# Reshaping an antibody Fv against a KTSC domain-containing protein

Our starting design is an antibody Fv of 220 residues, set against strands and loops of a KTSC domain-containing protein from Pseudomonadota, possibly a single domain of it.

Target sequence: MMQAEATMWCDLIQTLGKSMDMIRVTSSAISAIGYDPASMRMKIQFVQGHTYDFCGVPSHVFQGLRDAGSQGRYYNDHIRDRYQC

Starting design: VH: DVQLQESGPSLVKPSQTLSLTCSVTGDSVASKNWSWIRKFPGNRLEYMGFVAASGSALYNPSLKSRISITRDTSKNQYYLDLNSVTTEDTATYYCANYSLTYWGQGTLVTVSA VL: DIVLTQSPATLSVTPGNSVSLSCRASQSVEKYLHWYQQKSHESPRLLIKYATESVSGIPSRFSGSGSGTDFTLSINSVETEDFGMYFCQQGYIAIKTFGGGTKLEIK

This is the structural model for those sequences.
Amino acid sequence: MMQAEATMWCDLIQTLGKSMDMIRVTSSAISAIGYDPASMRMKIQFVQGHTYDFCGVPSHVFQGLRDAGSQGRYYNDHIRDRYQC
Amino acid sequence: DVQLQESGPSLVKPSQTLSLTCSVTGDSVASKNWSWIRKFPGNRLEYMGFVAASGSALYNPSLKSRISITRDTSKNQYYLDLNSVTTEDTATYYCANYSLTYWGQGTLVTVSA
Amino acid sequence: DIVLTQSPATLSVTPGNSVSLSCRASQSVEKYLHWYQQKSHESPRLLIKYATESVSGIPSRFSGSGSGTDFTLSINSVETEDFGMYFCQQGYIAIKTFGGGTKLEIK
């Protein structure tokens, strides 16, 4: 029963909307980031546990966040208050 | 709250560049993504592309690099340039926000010799 | 490239009757399907977002259903102000596409 319910939950999540792959990052403010280039949707999970969605994000903006020396500064400079859905 | 308005010529000759301006009030061109859409005679809508908050743009492949979408954040405006037009580019052109919830009133552009 | 096929192309209805408009996608767009109305000489107006979600200021007689590839816009008890064009639009990928439209006209 528990295994069947877990399998059904996973199938439902995949059917309703595929989760993007999240990449863990080493940052004092951000714990994980994810991006889907086809839809240009991005997710940012902050260390407090909140996950926020961003829409219409160019891939170079995500790559900049991923590769930044400081993800927190990059977020503040290039993403915050932008790309709202 | 957000208002968009298209402006530009209503008649363009074949082979010329169609250039339109969208003036935005109630929101910041610099901080959001902004779209161009057109409607052909016969009621077919085509999404043309957008300029992102970063200043980069994404274009519908059907326009084959003929299209450029740019902005001037100091004027709170963004622009459409469509090169090498033909009579098949005759359409009503709309500017809109990224989610297509706010639209301009539209401007008819006729391409004719 | 995601193609949206709307049917019927034209729908004639007597005011007071209910209608359903179809939109079918060439591949799954999940819930990222939106419905617009466009009357003559007006800009498109968003009616339903994310397949089923209501939009502020839109009469409750408009409703949406479906997910994936098959979507329906329902208009319960059509009013004379409802005549015009109806379009579906996918936002699943960044280059959005529209359906060919359904013209709703008086019978």

Numbering runs sequentially along each chain. The heavy-chain loops cover the target's Cys55, Gly56, Pro58, His60, Arg82 and Tyr83. The light-chain loops lie along Ala38 and Arg41, and both chains meet at the target's Met40.

Every structure and binding outcome here comes from computation, with nothing measured. Each design is compared with the parent sequence, meaning the best one so far.

## 1. Heavy-chain L58A

We begin in CDR-H2, where Leu58 rests against the target's Met40. Trimming it to alanine is predicted to strengthen binding, and the swap stays.

Ala58 still reaches Met40, but contacts shift elsewhere. Light-chain Tyr32 and Tyr50 pick up the target's Cys85, and Tyr92 settles against its Arg41, while the Fv gives up contacts with Ala38 and His60. The smaller side chain probably lets it sit differently.

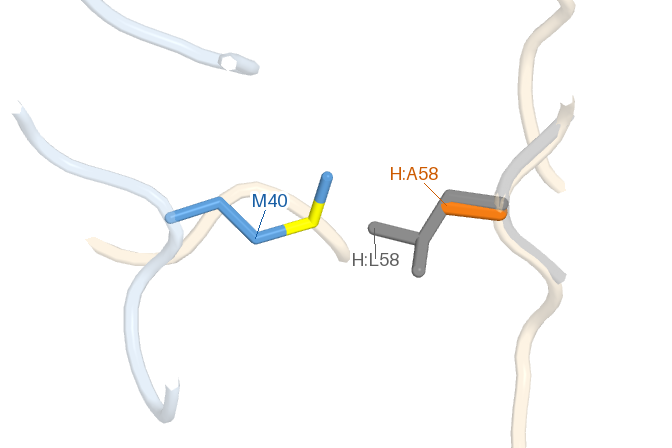
Heavy-chain L58A beside Met40, with the old binder laid onto the new pose; close-ups show old side chains in gray, new ones in orange and target residues in blue. In every panel, a dashed line is a polar contact in that particular model; the text goes by what most predictions agree on, which may be fewer bonds.

## 2. Heavy-chain K32R / light-chain I93H

Heavy-chain Lys32 only grazes the target's Asp81 and Arg82, and light-chain Ile93 leans on its Ser39. Together the swaps give a predicted gain, so both join the parent sequence.

Arg32 hydrogen-bonds to the backbone of Asp81, a natural job for its guanidinium group, and His93 keeps the Ser39 contact. The new bond may help, but we cannot divide the credit.

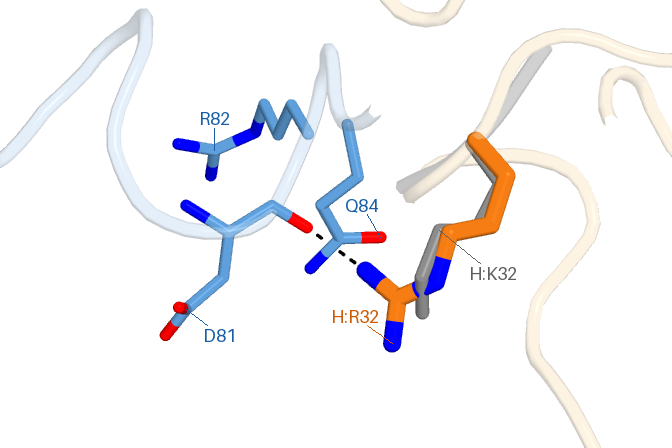
Heavy-chain K32R with the target's Asp81, Arg82 and Gln84.

## 3. Heavy-chain S54I

Ser54 hydrogen-bonds to the target's His60 and, through a backbone bond, to Tyr83. With isoleucine here, the design is predicted to bind worse, and we keep serine.

Ile54 lies against Pro58 and Val61, and heavy-chain Ala30 gains a backbone bond to the target's Arg82. Both serine bonds are gone, though, and the added nonpolar contact apparently cannot repay them.

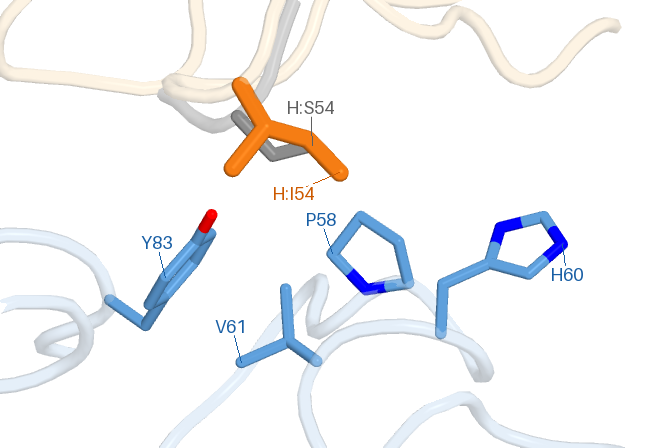
Heavy-chain S54I with the target's Pro58, His60, Val61 and Tyr83.

## 4. Light-chain Y92L

Over in CDR-L3, Tyr92 lies against the target's Arg41 and makes a backbone hydrogen bond with it. Leucine is predicted to diminish binding and is set aside.

Leu92 merely brushes Ser39 and Arg41, and light-chain Tyr50 loses its bond to the target's Cys85. A flat aromatic ring likely suits the arginine better than a branched chain does.

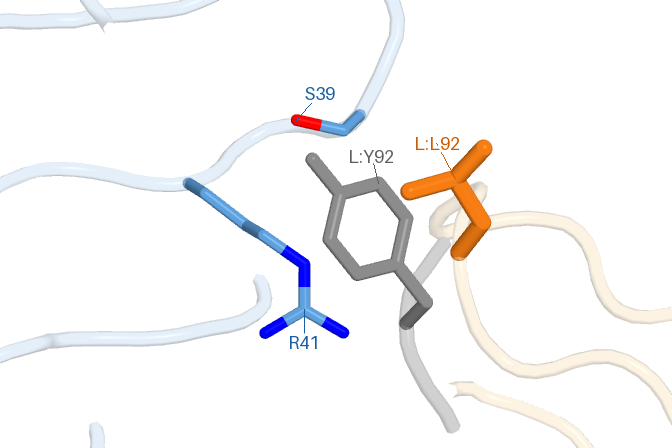
Light-chain Y92L with the target's Ser39 and Arg41.

## 5. Heavy-chain N33R

Asn33, in CDR-H1, hydrogen-bonds to the backbone of the target's Gly56 and nestles against Tyr83. Arginine brings a predicted loss, so the parent sequence stands.

Arg33 bonds instead to the backbones of Cys55, Arg82 and Gln84. That sounds attractive, but heavy-chain Ala53 leaves Tyr83, heavy-chain Tyr98 leaves Cys55, and light-chain Tyr32 loses a bond to the target's Asp53. The long side chain seems to unseat its neighbours.

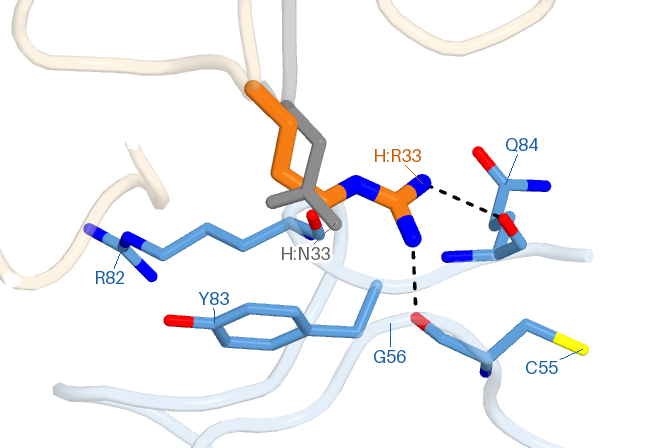
Heavy-chain N33R with the target's Cys55, Gly56, Arg82, Tyr83 and Gln84.

## 6. Heavy-chain S99R

In CDR-H3, Ser99 hardly reaches the target's last residue, Cys85. Arginine is predicted to boost binding, and we carry it forward.

Arg99 stretches along Gln84 and Cys85, and light-chain Tyr50 now rests on Cys85 too. Here extra length probably fills open space. The positive charge could also suit the end of the target chain, although no salt bridge appears.

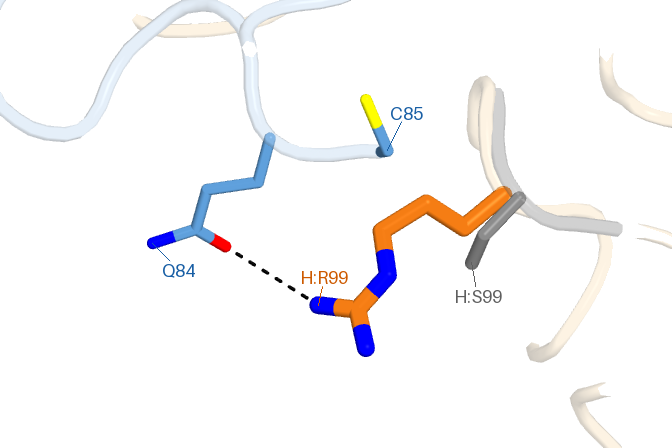
Heavy-chain S99R with the target's Gln84 and Cys85.

## 7. Light-chain A94R

Ala94 touches the target's Met40 and by now shares a backbone-to-backbone hydrogen bond with Ser39. The arginine design is predicted to bind far worse and is dropped.

Arg94 keeps that bond and touches both residues, while heavy-chain Tyr98 gains a bond to the target's Gly56. However, light-chain His93 comes off Ser39, and heavy-chain Ser56 loses the His60 bond it had regained. Bulk here may disturb the fit across both chains.

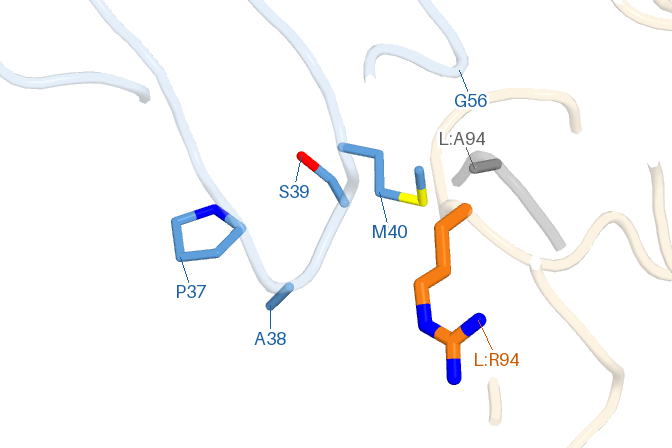
Light-chain A94R with the target's Pro37, Ala38, Ser39, Met40 and Gly56.

## 8. Light-chain A94L

Now the same alanine, beside the target's Ser39 and Met40, becomes leucine. The result is a large predicted loss, and Ala94 remains.

Leu94 contacts both residues but lacks the backbone bond, and the same His93 and Ser56 contacts vanish. Since charged and nonpolar replacements fare alike, size is the likelier problem.

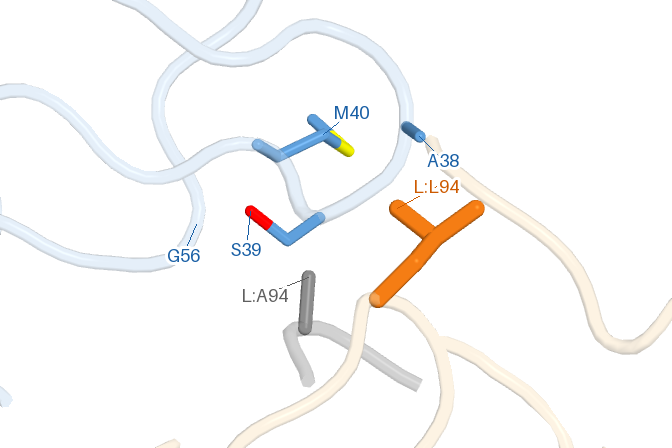
Light-chain A94L with the target's Ala38, Ser39, Met40 and Gly56.

## 9. Heavy-chain N33F

We return to Asn33, which sits between the target's Gly56 and Tyr83. Phenylalanine is predicted to weaken binding sharply, so we leave it behind.

The complex cannot be placed reliably, leaving no new contacts to read. Plausibly the ring is too bulky, and it cannot donate asparagine's hydrogen bond.

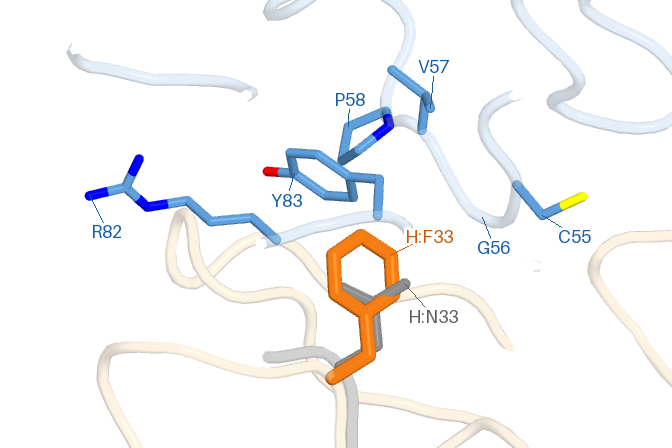
Heavy-chain N33F laid onto the earlier design's pose, with the target's Cys55 to Pro58, Arg82 and Tyr83.

## 10. Light-chain G91A/Y92R

Gly91 only skims the target's Arg41, while Tyr92 lies against it and bonds to it. This pair is predicted to diminish binding, and neither swap is kept.

Ala91 stays marginal, and Arg92 makes only faint contact with Asp36 and Ser39. Heavy-chain Arg99 slips off the target's Gln84, and light-chain Tyr32 and Tyr50 no longer rest on Cys85. Losing the ring and placing a positive charge near Arg41 could both hurt, but Ala91 may contribute.

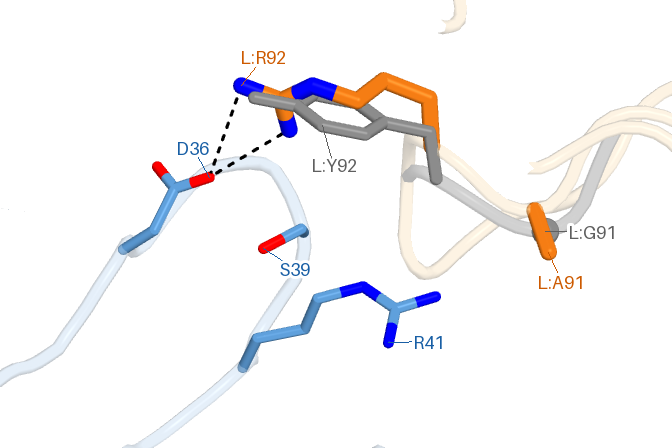
Light-chain G91A/Y92R with the target's Asp36, Ser39 and Arg41, the old binder laid onto the new pose.

## 11. Heavy-chain F50P / light-chain Y92F

Heavy-chain Phe50 spans the target's Met40 and Gly56, and light-chain Tyr92 holds its Arg41. We see a predicted loss and retain both original residues.

Pro50 has no lasting contact with the target, and proline may also strain its strand. Phe92 touches Ser39 and Arg41 but lacks the backbone bond. Either change could be responsible.

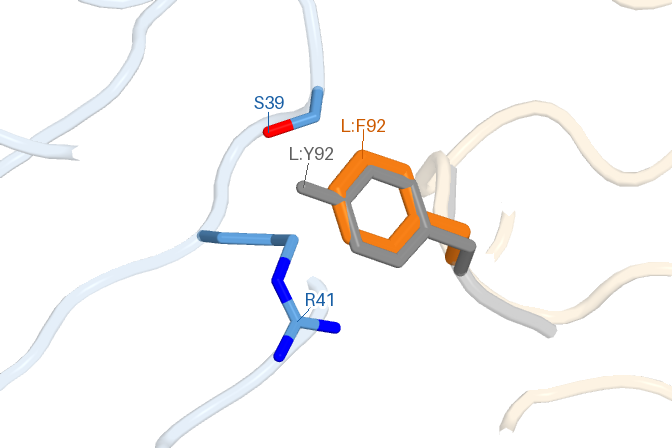
Light-chain Y92F with the target's Ser39 and Arg41.

## 12. Heavy-chain Y98I

Tyr98 covers the target's Cys55 and Gly56. With isoleucine, the Fv is predicted to bind worse, so tyrosine stays.

Ile98 leaves both residues and just grazes Gln84, which heavy-chain Arg99 lets go. Light-chain Tyr92 gains contact with the target's Ser39, apparently too little to compensate. Glycine exposes a flat stretch of backbone, which a ring probably covers better.

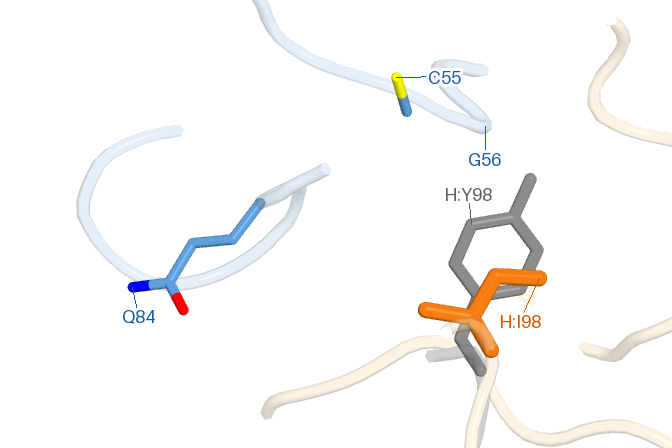
Heavy-chain Y98I with the target's Cys55, Gly56 and Gln84.

## 13. Heavy-chain N33K

Next, lysine replaces Asn33, the partner of the target's Gly56 and Tyr83. The swap is predicted to weaken binding and is not adopted.

Lys33 still touches both, but bonds to the backbones of Cys55 and Gln84. Heavy-chain Tyr98 loses the target's Cys55 and Gly56, and light-chain Tyr50 no longer rests on Cys85. As with arginine, a long donor seems to gain bonds at its neighbours' expense.

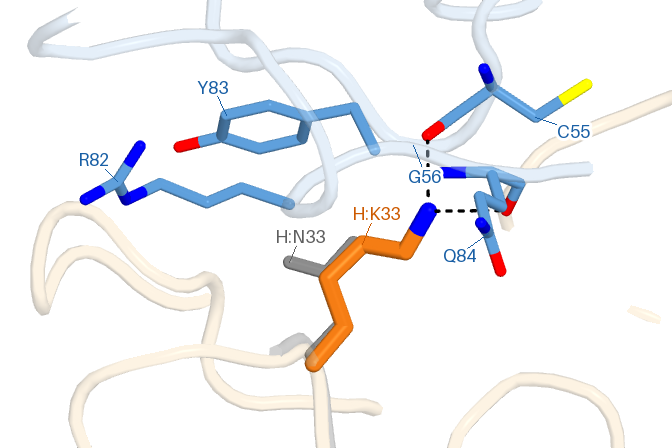
Heavy-chain N33K with the target's Cys55, Gly56, Arg82, Tyr83 and Gln84.

## 14. Heavy-chain N33V/R99Y

Asn33 bonds to the target's Gly56, while Arg99 lies along its Gln84 and Cys85. Replacing both gives a large predicted loss, and the parent sequence is unchanged.

No dependable binding pose emerges. Valine is compact but has no side-chain donor, which hints that size is not everything at position 33. With Tyr99 also present, that remains a guess.

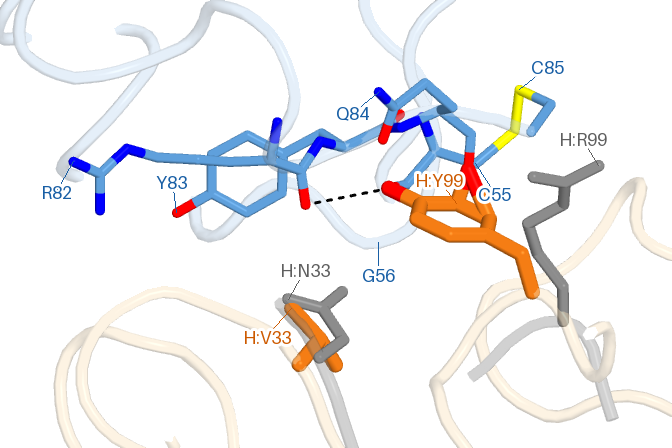
Heavy-chain N33V/R99Y with the target's Cys55, Gly56 and Arg82 to Cys85.

## 15. Heavy-chain A53E

Ala53 tucks against the target's Arg82 and Tyr83. Glutamate is predicted to diminish binding greatly, so we keep alanine.

Glu53 does form a salt bridge with Arg82. But heavy-chain Arg32, Ser54 and Ser56 lose their bonds to the target's Asp81, Tyr83 and His60, respectively, and light-chain Glu30 comes close to the target's like-charged Asp53. Making room for glutamate probably costs more than the bridge returns.

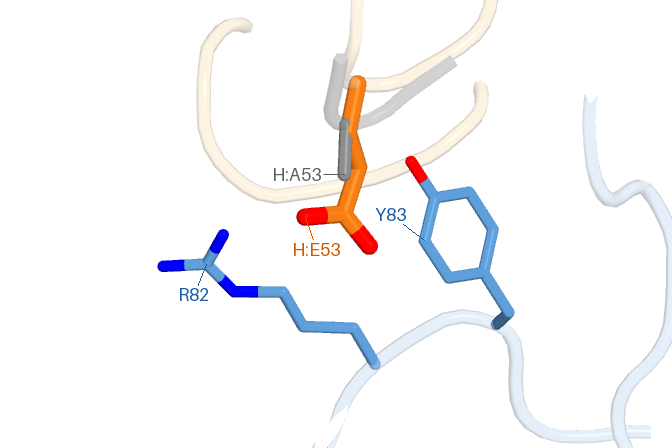
Heavy-chain A53E with the target's Arg82 and Tyr83.

## 16. Heavy-chain A53I/A58T

Here two alanines grow: Ala53, against the target's Arg82 and Tyr83, and Ala58, against its Met40. The design is predicted to bind much worse and is discarded.

Both new residues keep those partners, yet heavy-chain Ser54 again loses its bond to Tyr83, and Ser56 its bond to His60. The echo of A53E suggests crowding at position 53, though Thr58 may share the blame.

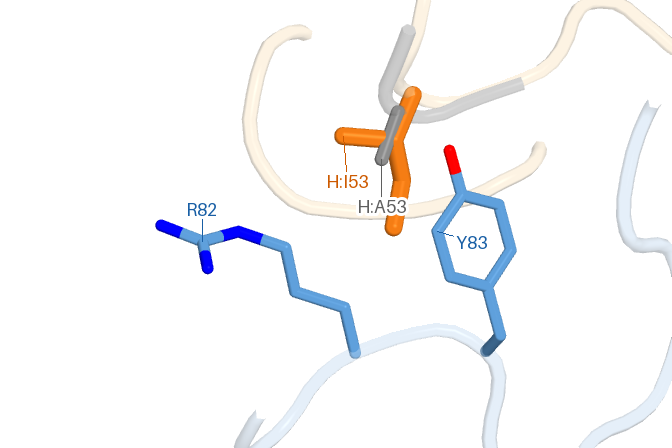
Heavy-chain A53I with the target's Arg82 and Tyr83.

## 17. Heavy-chain N33Y/R99I

Asn33 contacts the target's Gly56 and Tyr83, and Arg99 its Gln84 and Cys85. Swapping in tyrosine and isoleucine is predicted to weaken binding severely, and we keep neither.

Again the pose is too uncertain to interpret. Phenylalanine alone had a similar effect, making the ring at position 33 a reasonable suspect, but Ile99 is never tested separately.

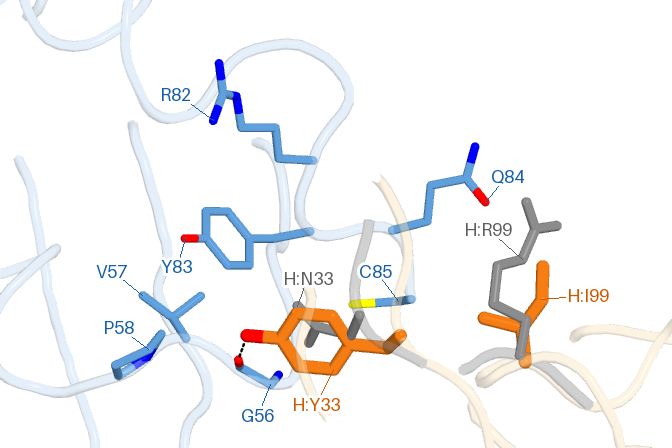
Heavy-chain N33Y/R99I with the target's Gly56 to Pro58 and Arg82 to Cys85.

## What this target wants from a binder

The best design is the sixth, carrying heavy-chain K32R/L58A/S99R and light-chain I93H. It is predicted to bind far better than the start, with a confidently modelled interface.

Final design: VH: DVQLQESGPSLVKPSQTLSLTCSVTGDSVASRNWSWIRKFPGNRLEYMGFVAASGSAAYNPSLKSRISITRDTSKNQYYLDLNSVTTEDTATYYCANYRLTYWGQGTLVTVSA VL: DIVLTQSPATLSVTPGNSVSLSCRASQSVEKYLHWYQQKSHESPRLLIKYATESVSGIPSRFSGSGSGTDFTLSINSVETEDFGMYFCQQGYHAIKTFGGGTKLEIK

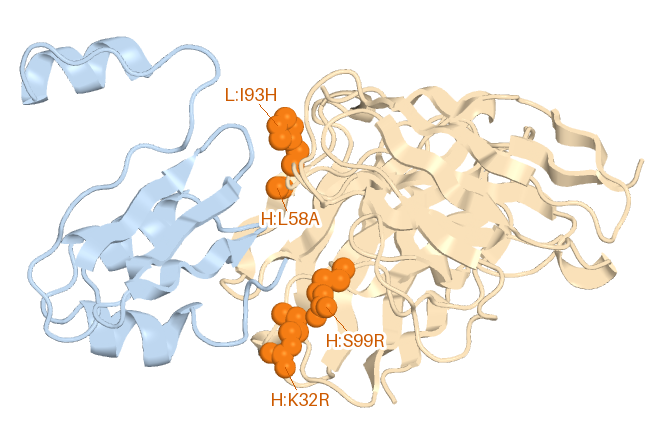
The whole final complex, with the target in pale blue, the binder in pale orange and side chains that differ from the start as orange spheres.

The predictions favor small side chains where the fit looks close: alanine at heavy-chain 58 and light-chain 94, both beside the target's Met40, and at heavy-chain 53, against Arg82 and Tyr83. They favor short polar residues for hydrogen bonding, with heavy-chain Asn33 addressing the backbone of Gly56, and heavy-chain Ser54 and Ser56 meeting His60.

Aromatic rings suit the broader surfaces: heavy-chain Tyr98 over the target's Cys55 and Gly56, light-chain Tyr92 against Arg41, and probably heavy-chain Phe50 near Met40. Light-chain Tyr32 and Tyr50 support Cys85. Length is favored where the original residue hardly reached, as with heavy-chain Arg99 along Gln84 and Cys85, and perhaps heavy-chain Arg32 at Asp81, which arrived together with light-chain His93.

The predictions argue against enlarging the close-fitting alanines, putting long or aromatic side chains at heavy-chain 33, and trading the interface tyrosines or heavy-chain Ser54 for branched nonpolar residues. Above all, a new hydrogen bond or salt bridge is unlikely to help here if it displaces the contacts around it.